# Mutating a minibinder against a DUF1059 protein

The target was a DUF1059 domain-containing protein from Nocardioides.

Target sequence: MTAYAGACQDLGFICDWRVSADRRSAAVDGLVDHLNEIHATGSTSPALSAVVDSHITETPAGTSGGAHTKEHAS

Starting binder sequence: MSKEVKEKLKDILEEAAEEVIKEERGSLSAKRYDNNVMISLAIVEGMFEKMGGEKAAKKALKKLSKEELKEMLKEPVRKVYREMMKPN

Predicted starting complex, target first:
């Protein structure tokens, strides 16, 4: 089972927020929503998703520690 | 938005970021600098999408001097910079 993880600090913010999801798009969308809600970037452009996507890591059969949001497709 | 237009906007945003960092009397690592520029570009692309998309971006690049556009683009750069520096 693959997990996709993102960390706000990897984008350059002083922030410990993280996401883990079973689908890459869900991890991307979660981190984009966090940036818009908490860091007030305000972008609805797919370009923001592309920036975030470049910072998502894939973990095999995984654990995600400390995630604030989590999605699991059954 | 075409690669050519994105690259022109990115170049201007890099200059804007250098000036914003100086005005804020701060510094960013190379990684944080690159992310500031790329996130700012995404914000700017979203702004132009609301104004008419690539056509609006091309019009701005043609109608405004580089310096005028740079000054306008400092706003998103400064916002992202301040959010990067704010403890959470």
């Amino acid at each position: 089972m693959t997990a996709y993880a993102g960390a706000c600090q990897d984008l350059g913010f002083i922030c410990d927020w993280r996401v883990s999801a079973d689908r890459r798009s869900a991890a991307v969308d979660g981190l984009v929503d966090h940036l818009n809600e908490i860091h007030a970037t305000g972008s609805t452009s797919p370009a923001l998703s592309a920036v975030v996507d470049s910072h998502i890591t894939e973990t095999p059969a995984g654990t995600s520690g400390g995630a604030h949001t989590k999605e699991h497709a059954s | 938005m075409s690669k050519e237009v994105k690259e022109k906007l990115k170049d201007i945003l890099e200059e804007a970021a250098e000036e914003v960092i100086k005005e804020e009397r701060g510094s960013l690592s190379a990684k944080r600098y690159d992310n500031n520029v790329m996130i700012s570009l995404a914000i700017v692309e979203g702004m132009f999408e609301k104004m008419g998309g690539e056509k609006a971006a091309k019009k701005a690049l043609k109608k405004l001097s580089k310096e005028e556009l740079k000054e306008m683009l400092k706003e998103p750069v400064r916002k992202v910079y301040r959010e990067m520096m704010k403890p959470n």

All structures and binding effects described here were predicted by computation, not measured.

## 1. Positions 49 and 84

With the starting binder as the template, the first mutant changed glutamate 49 to proline and methionine 84 to glutamate. Glu49 had grazed target Ser45 and Pro46, while Met84 lay against target Gly12 and Phe13.

The calculation strongly disfavored the pair and found no reliable binding pose. Proline probably disrupted helix 2, and glutamate may have suited the nonpolar patch poorly.

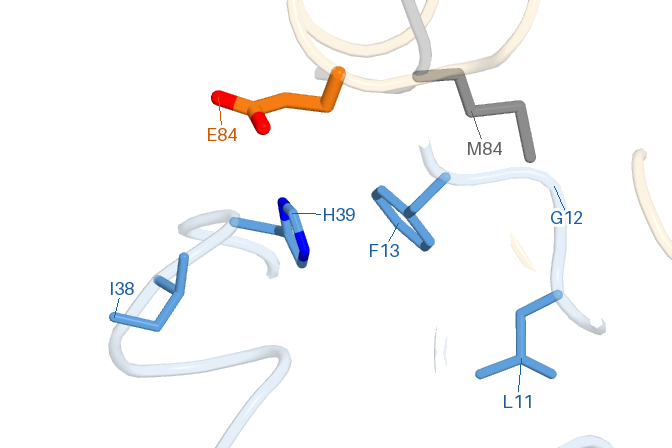
Methionine 84 to glutamate near target Gly12 and Phe13, with the old side chain gray, the new one orange and target residues blue. These views use one predicted model apiece and draw its polar contacts as dashes; only those that persist from model to model count as bonds in the text.

## 2. Positions 83 and 84

Next came glutamate 83 to arginine and methionine 84 to leucine, both in helix 4. The original residues shared target Phe13, and Glu83 also touched target His39.

This mutant ranked far lower, with no dependable placement. Either the charge reversal or leucine's branched shape could have spoiled the fit.

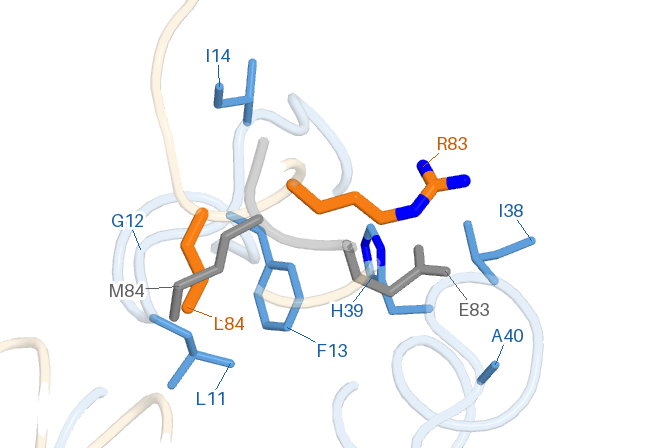
Glutamate 83 to arginine and methionine 84 to leucine, near target Phe13 and His39.

## 3. Positions 31 and 45

Lysine 31 to glutamate was paired with glutamate 45 to alanine in helix 2. Lys31 had only brushed target Asp10, and Glu45 target Ser45 and Ala47.

The mutant was heavily disfavored, and its pose was uncertain. Such faint contacts explained little, although Glu31 might have repelled the target's Asp10.

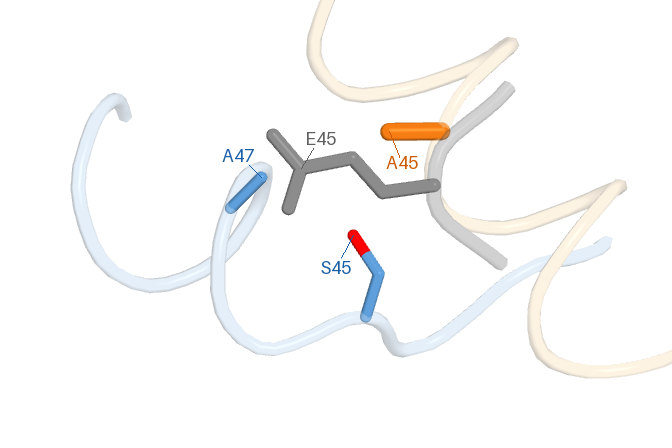
Glutamate 45 to alanine, beside target Ser45 and Ala47.

## 4. Positions 39 and 42

This mutant took isoleucine 39 to lysine and alanine 42 to valine, both in helix 2. Ile39 had rested on target Phe13. Ala42 sat against target Ala47 and Leu48, its backbone hydrogen-bonded to target Ser43.

It ranked much lower, and no convincing complex emerged. Lysine may have buried a charge, while valine may have crowded a snug site.

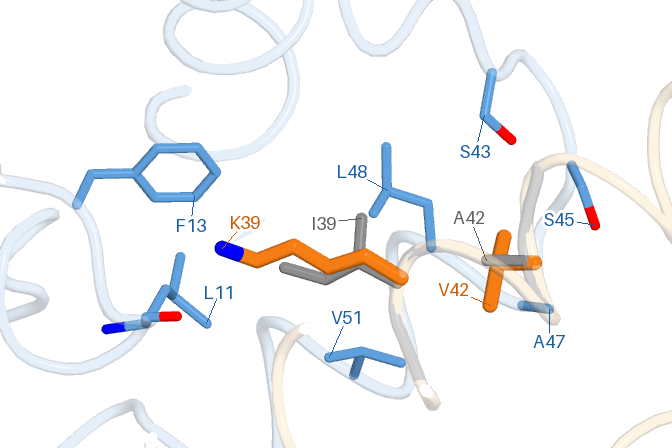
Isoleucine 39 to lysine and alanine 42 to valine, overlaid on the template's pose near target Phe13, Ala47 and Leu48.

## 5. Positions 35 and 49

The mutations were asparagine 35 to methionine and glutamate 49 to tyrosine. From helix 2, Asn35 had hydrogen-bonded to the target's His55 and the backbone of its Asp10 and Leu11. Glu49 was peripheral.

The calculation sharply disfavored them, leaving the pose unresolved. Methionine's inability to replace the amide's hydrogen bonds was a plausible cause.

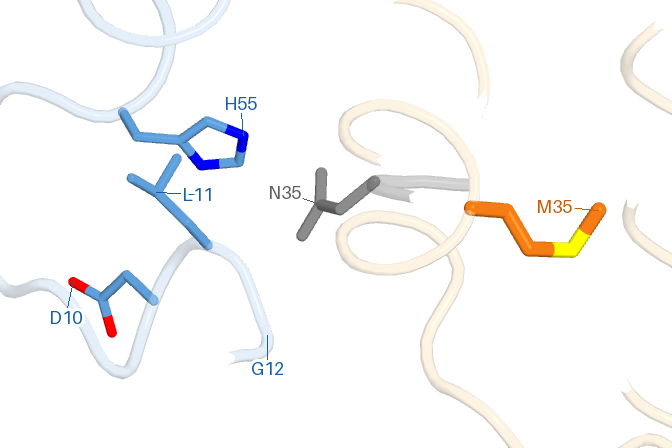
Asparagine 35 to methionine, near target Asp10, Leu11 and His55.

## 6. Positions 39 and 79

Isoleucine 39 to alanine accompanied lysine 79 to arginine. Ile39 had contacted target Phe13, while Lys79, in helix 4, lay against target Ala40 and hydrogen-bonded to its backbone.

The pair ranked far below the template and could not be placed reliably. Alanine perhaps left a hydrophobic gap, though arginine's broader tip could also have interfered.

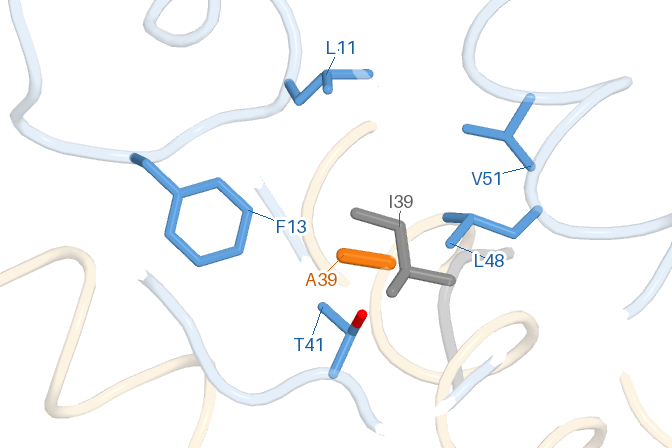
Isoleucine 39 to alanine, near target Leu11, Phe13 and Leu48.

## 7. Positions 42 and 83

This mutant combined alanine 42 to tryptophan with glutamate 83 to asparagine. Ala42 had nestled against target Ala47 and Leu48, and Glu83 against target Phe13 and His39.

It was strongly disfavored, with no trustworthy pose. Tryptophan was probably too bulky, and asparagine possibly too short.

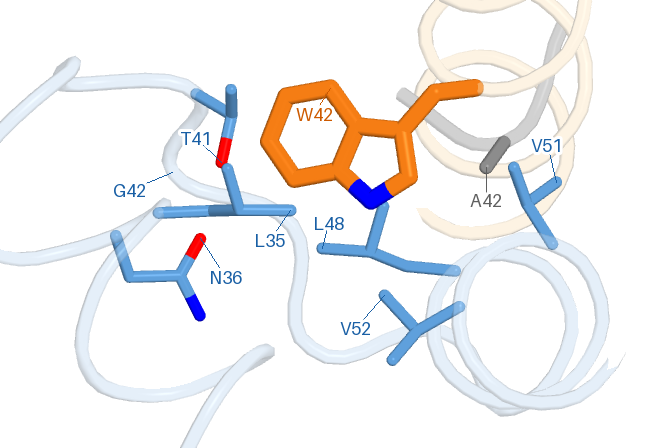
Alanine 42 to tryptophan, overlaid on the template's pose near target Leu48 and Val51.

## 8. Positions 45 and 88

Glutamate 45 to glutamine came with asparagine 88 to tryptophan. Glu45 had skimmed target Ser45 and Ala47. Asn88, ending the binder's terminal loop, hydrogen-bonded through both backbone and side chain to the backbone of target Ile14.

The mutant ranked far lower. Gln45 grazed target Ala47, and Trp88 lay against target Cys15, Ile38 and His39 without either hydrogen bond. The added packing apparently failed to compensate.

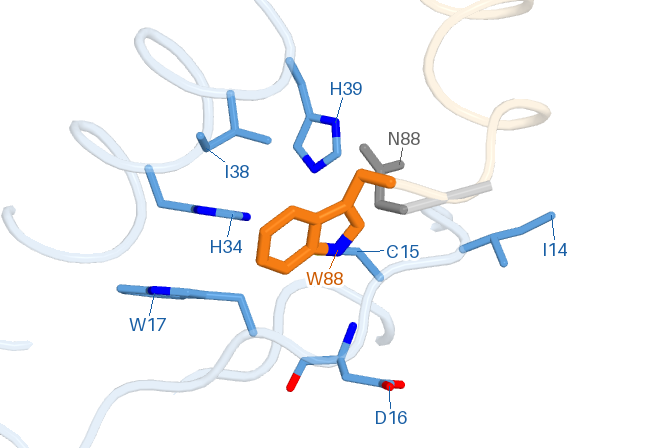
Asparagine 88 to tryptophan, near target Ile14, Cys15, Ile38 and His39.

## 9. Positions 45 and 85

Glutamate 45 to glutamine returned, now with methionine 85 to leucine in helix 4. Both old residues made only glancing contacts, Met85 with target Ile14.

The calculation heavily disfavored this combination and gave no clear pose. The contacts did not explain why such conservative changes cost so much.

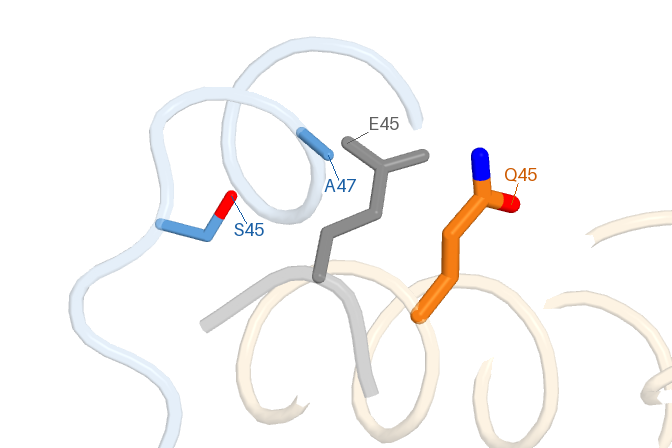
Glutamate 45 to glutamine, overlaid on the template's pose beside target Ser45 and Ala47.

## 10. Positions 45 and 50

The next mutations were glutamate 45 to lysine and lysine 50 to proline. Glu45 had lightly touched target Ser45 and Ala47, and Lys50 target Thr44.

Together they ranked much lower, without a credible complex. Proline may have distorted helix 2, but its effect could not be separated from the charge reversal.

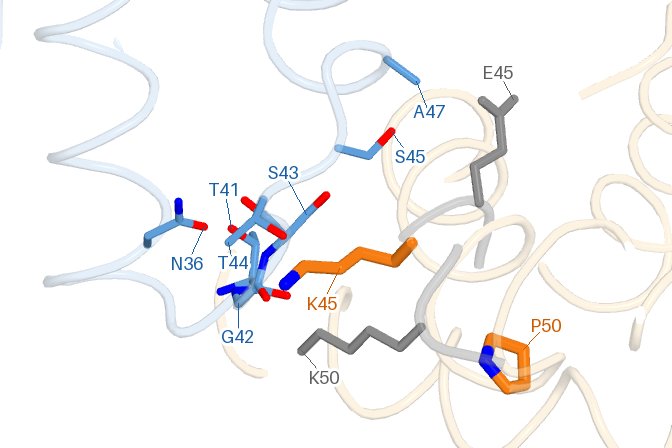
Glutamate 45 to lysine and lysine 50 to proline, overlaid on the template's pose near target Thr44, Ser45 and Ala47.

## 11. Positions 67 and 83

In helix 4, glutamate 67 to lysine joined glutamate 83 to glutamine. Glu67 had no persistent target contact, whereas Glu83 leaned on target Phe13 and His39.

The mutant ranked higher and became the template, carrying both mutations forward. Gln83 kept the same partners, Lys67 made no lasting contact, and binder Asn88 gained packing against target His39. A neutral side chain of glutamate's length may have suited those rings better, although Lys67 could have contributed indirectly.

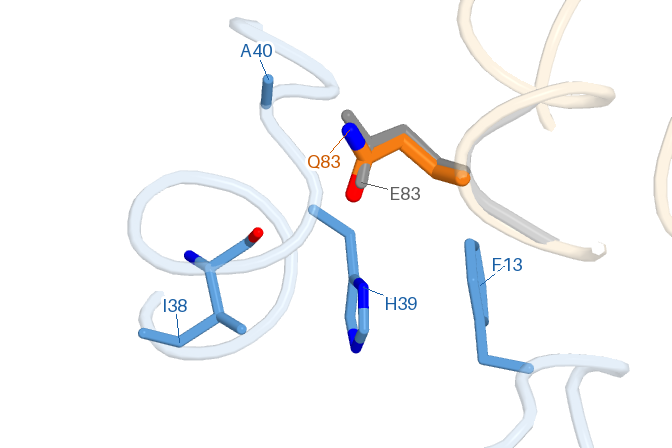
Glutamate 83 to glutamine, beside target Phe13 and His39.

## 12. Positions 43 and 88

This mutant changed isoleucine 43 to histidine and asparagine 88 to histidine. Ile43, in helix 2, had rested on target Thr41. Asn88 hydrogen-bonded to target Ile14 and touched target Cys15 and His39.

It was strongly disfavored. His43 only brushed target Thr41, Gly42 and Ser43. His88 kept the backbone bond, lost the side-chain bond and added contact with target Ile38. Looser packing at position 43 was one possible cause.

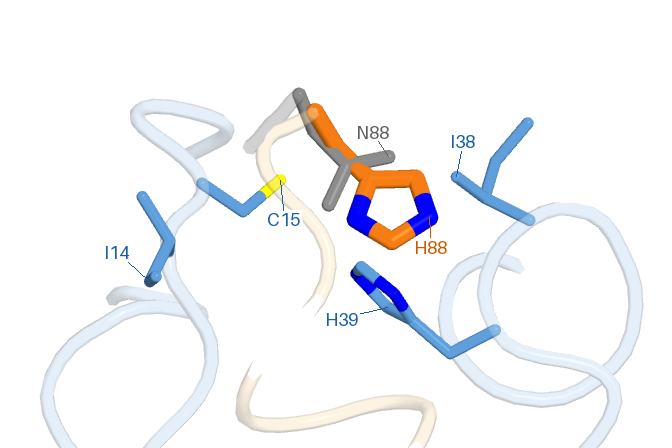
Asparagine 88 to histidine, near target Ile14, Cys15, Ile38 and His39.

## 13. Positions 33 and 88

Tyrosine 33 to phenylalanine was paired with asparagine 88 to glutamine. Tyr33, in helix 2, had no consistent target contact, while Asn88 engaged target Ile14, Cys15 and His39.

The calculation favored the pair, and both entered the template. Phe33 stayed out of the interface. Gln88 retained only the backbone bond to target Ile14 and packed against target Cys15, Ile38 and His39. Its flexible amide may have fitted well, but His88 had made the same contacts, so these alone did not explain the gain.

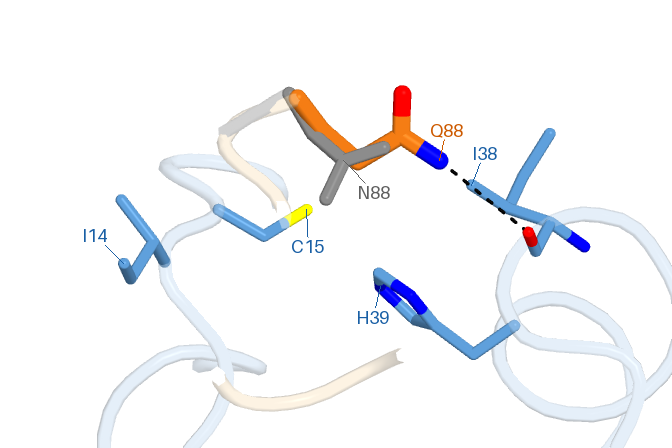
Asparagine 88 to glutamine, near target Ile14, Cys15, Ile38 and His39.

## 14. Positions 31 and 88

Next came lysine 31 to tyrosine and glutamine 88 to glutamate. Lys31 had grazed target Asp10, and Gln88 spanned target Ile14, Cys15, Ile38 and His39.

This mutant ranked far lower. Tyr31 gained a hydrogen bond to the backbone of target Asp10, but Glu88 held no stable contact. The charged carboxylate probably preferred water to that patch.

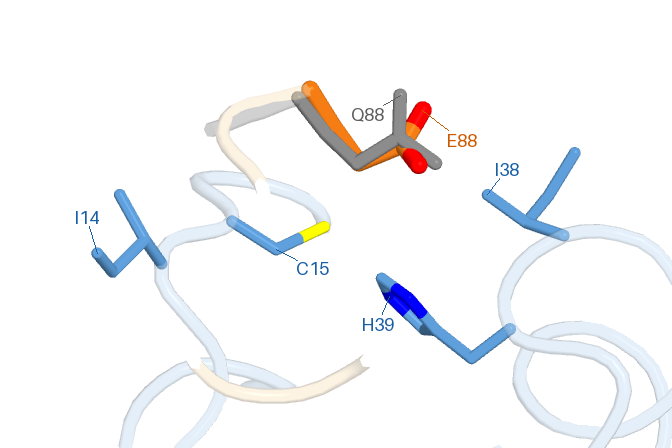
Glutamine 88 to glutamate, with target Ile14, Cys15, Ile38 and His39.

## 15. Positions 39 and 42

Isoleucine 39 to tyrosine accompanied alanine 42 to tyrosine. Ile39 had met target Phe13, and Ala42 target Ala47 and Leu48.

The two were heavily disfavored, and no reliable pose remained. The large rings likely kept helix 2 from approaching closely.

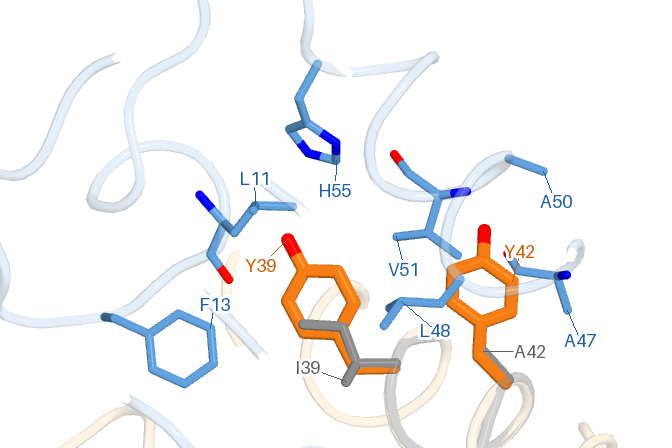
Isoleucine 39 to tyrosine and alanine 42 to tyrosine, overlaid on the template's pose near target Phe13, Ala47 and Leu48.

## 16. Positions 32 and 35

The mutations were arginine 32 to asparagine and asparagine 35 to tyrosine. Arg32, in helix 2, had lain against target Gly12 and hydrogen-bonded to its backbone. Asn35 bonded to target Asp10, Leu11 and His55.

The mutant ranked much lower, its placement uncertain. Asparagine probably lacked arginine's reach, and tyrosine was unlikely to reproduce the compact hydrogen-bond network.

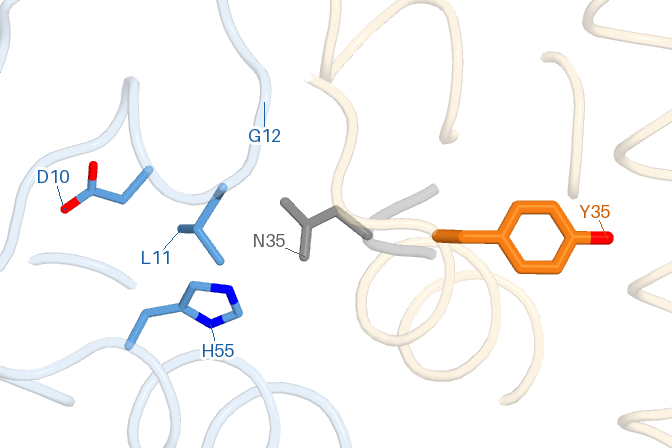
Asparagine 35 to tyrosine, overlaid on the template's pose near target Asp10, Leu11 and His55.

## 17. Positions 45 and 84

Glutamate 45 to aspartate came with methionine 84 to tyrosine. In this template, Glu45 rested on target Ala47, and Met84 on target Gly12 and Phe13.

The calculation sharply disfavored the pair and settled on no pose. Aspartate may have fallen short, or rigid tyrosine may have fitted worse than pliable methionine.

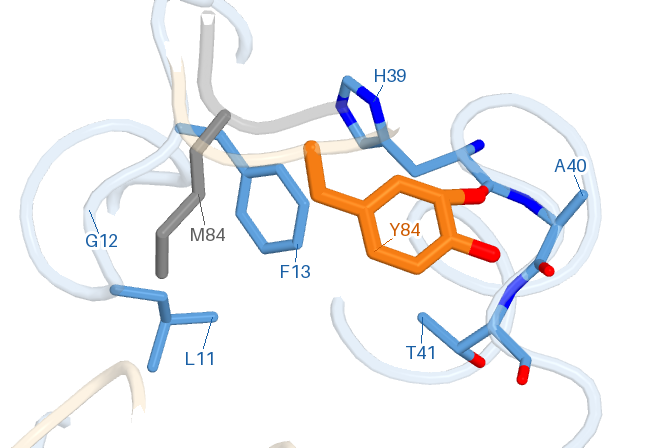
Methionine 84 to tyrosine, near target Gly12 and Phe13.

## 18. Positions 32 and 43

This mutant took arginine 32 to alanine and isoleucine 43 to phenylalanine. Arg32 had hydrogen-bonded to target Gly12, and Ile43 sat against target Thr41.

It ranked far lower. Both replacements merely grazed those partners. Binder Met84 gained a backbone hydrogen bond with target Ile14, but Lys79 lost its packing against target Ala40, and Gln83 lost a hydrogen bond to target His39. Weakened contacts on helix 2 seemed to have shifted helix 4 too.

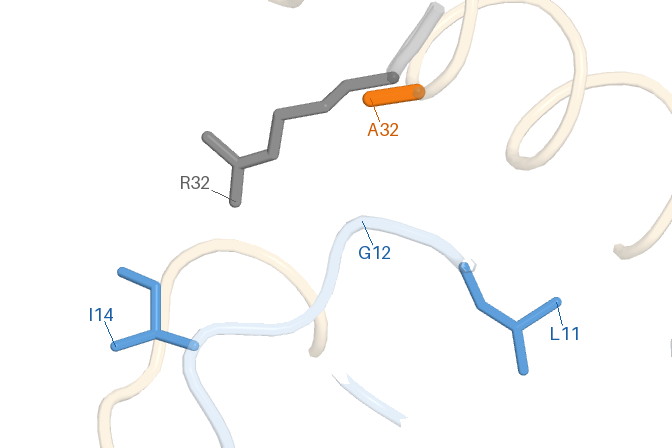
Arginine 32 to alanine, near target Leu11, Gly12 and Ile14.

## The final design and what the target favored

Mutant 13 was the best design, ranking far higher than the start, with a confidently predicted interface. It carried tyrosine 33 to phenylalanine, glutamate 67 to lysine, glutamate 83 to glutamine and asparagine 88 to glutamine.

Final binder sequence: MSKEVKEKLKDILEEAAEEVIKEERGSLSAKRFDNNVMISLAIVEGMFEKMGGEKAAKKALKKLSKKELKEMLKEPVRKVYRQMMKPQ

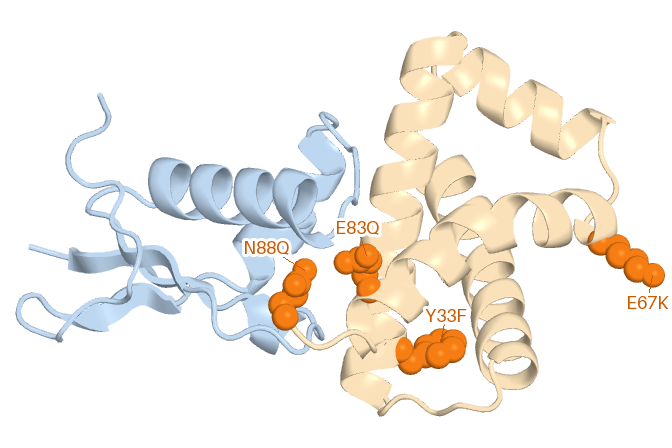
The final complex, with the target pale blue, the binder pale orange and side chains that differ from the start as orange spheres.

Because mutations always came in pairs, preferences at single positions remained inferences. On helix 2, the predictions favored a long hydrogen-bond donor, Arg32, for target Gly12, and a compact amide, Asn35, for target Asp10, Leu11 and His55. Nonpolar Met38, Ile39 and Ile43 covered target Val51, Phe13 and Thr41 respectively, while small Ala42 and longer Glu45 met target Ala47.

On helix 4 and the tail, they favored Lys79 at target Ala40, flexible Met84 at target Gly12 and Phe13, and neutral glutamines at 83 and 88 around target His39, with the backbone bond to target Ile14 preserved.

They disfavored mutants with proline in helix 2, larger residues at 42, aromatic rings at 43, charges at 39, 84 or 88, or replacements for Arg32, Asn35 or Glu45.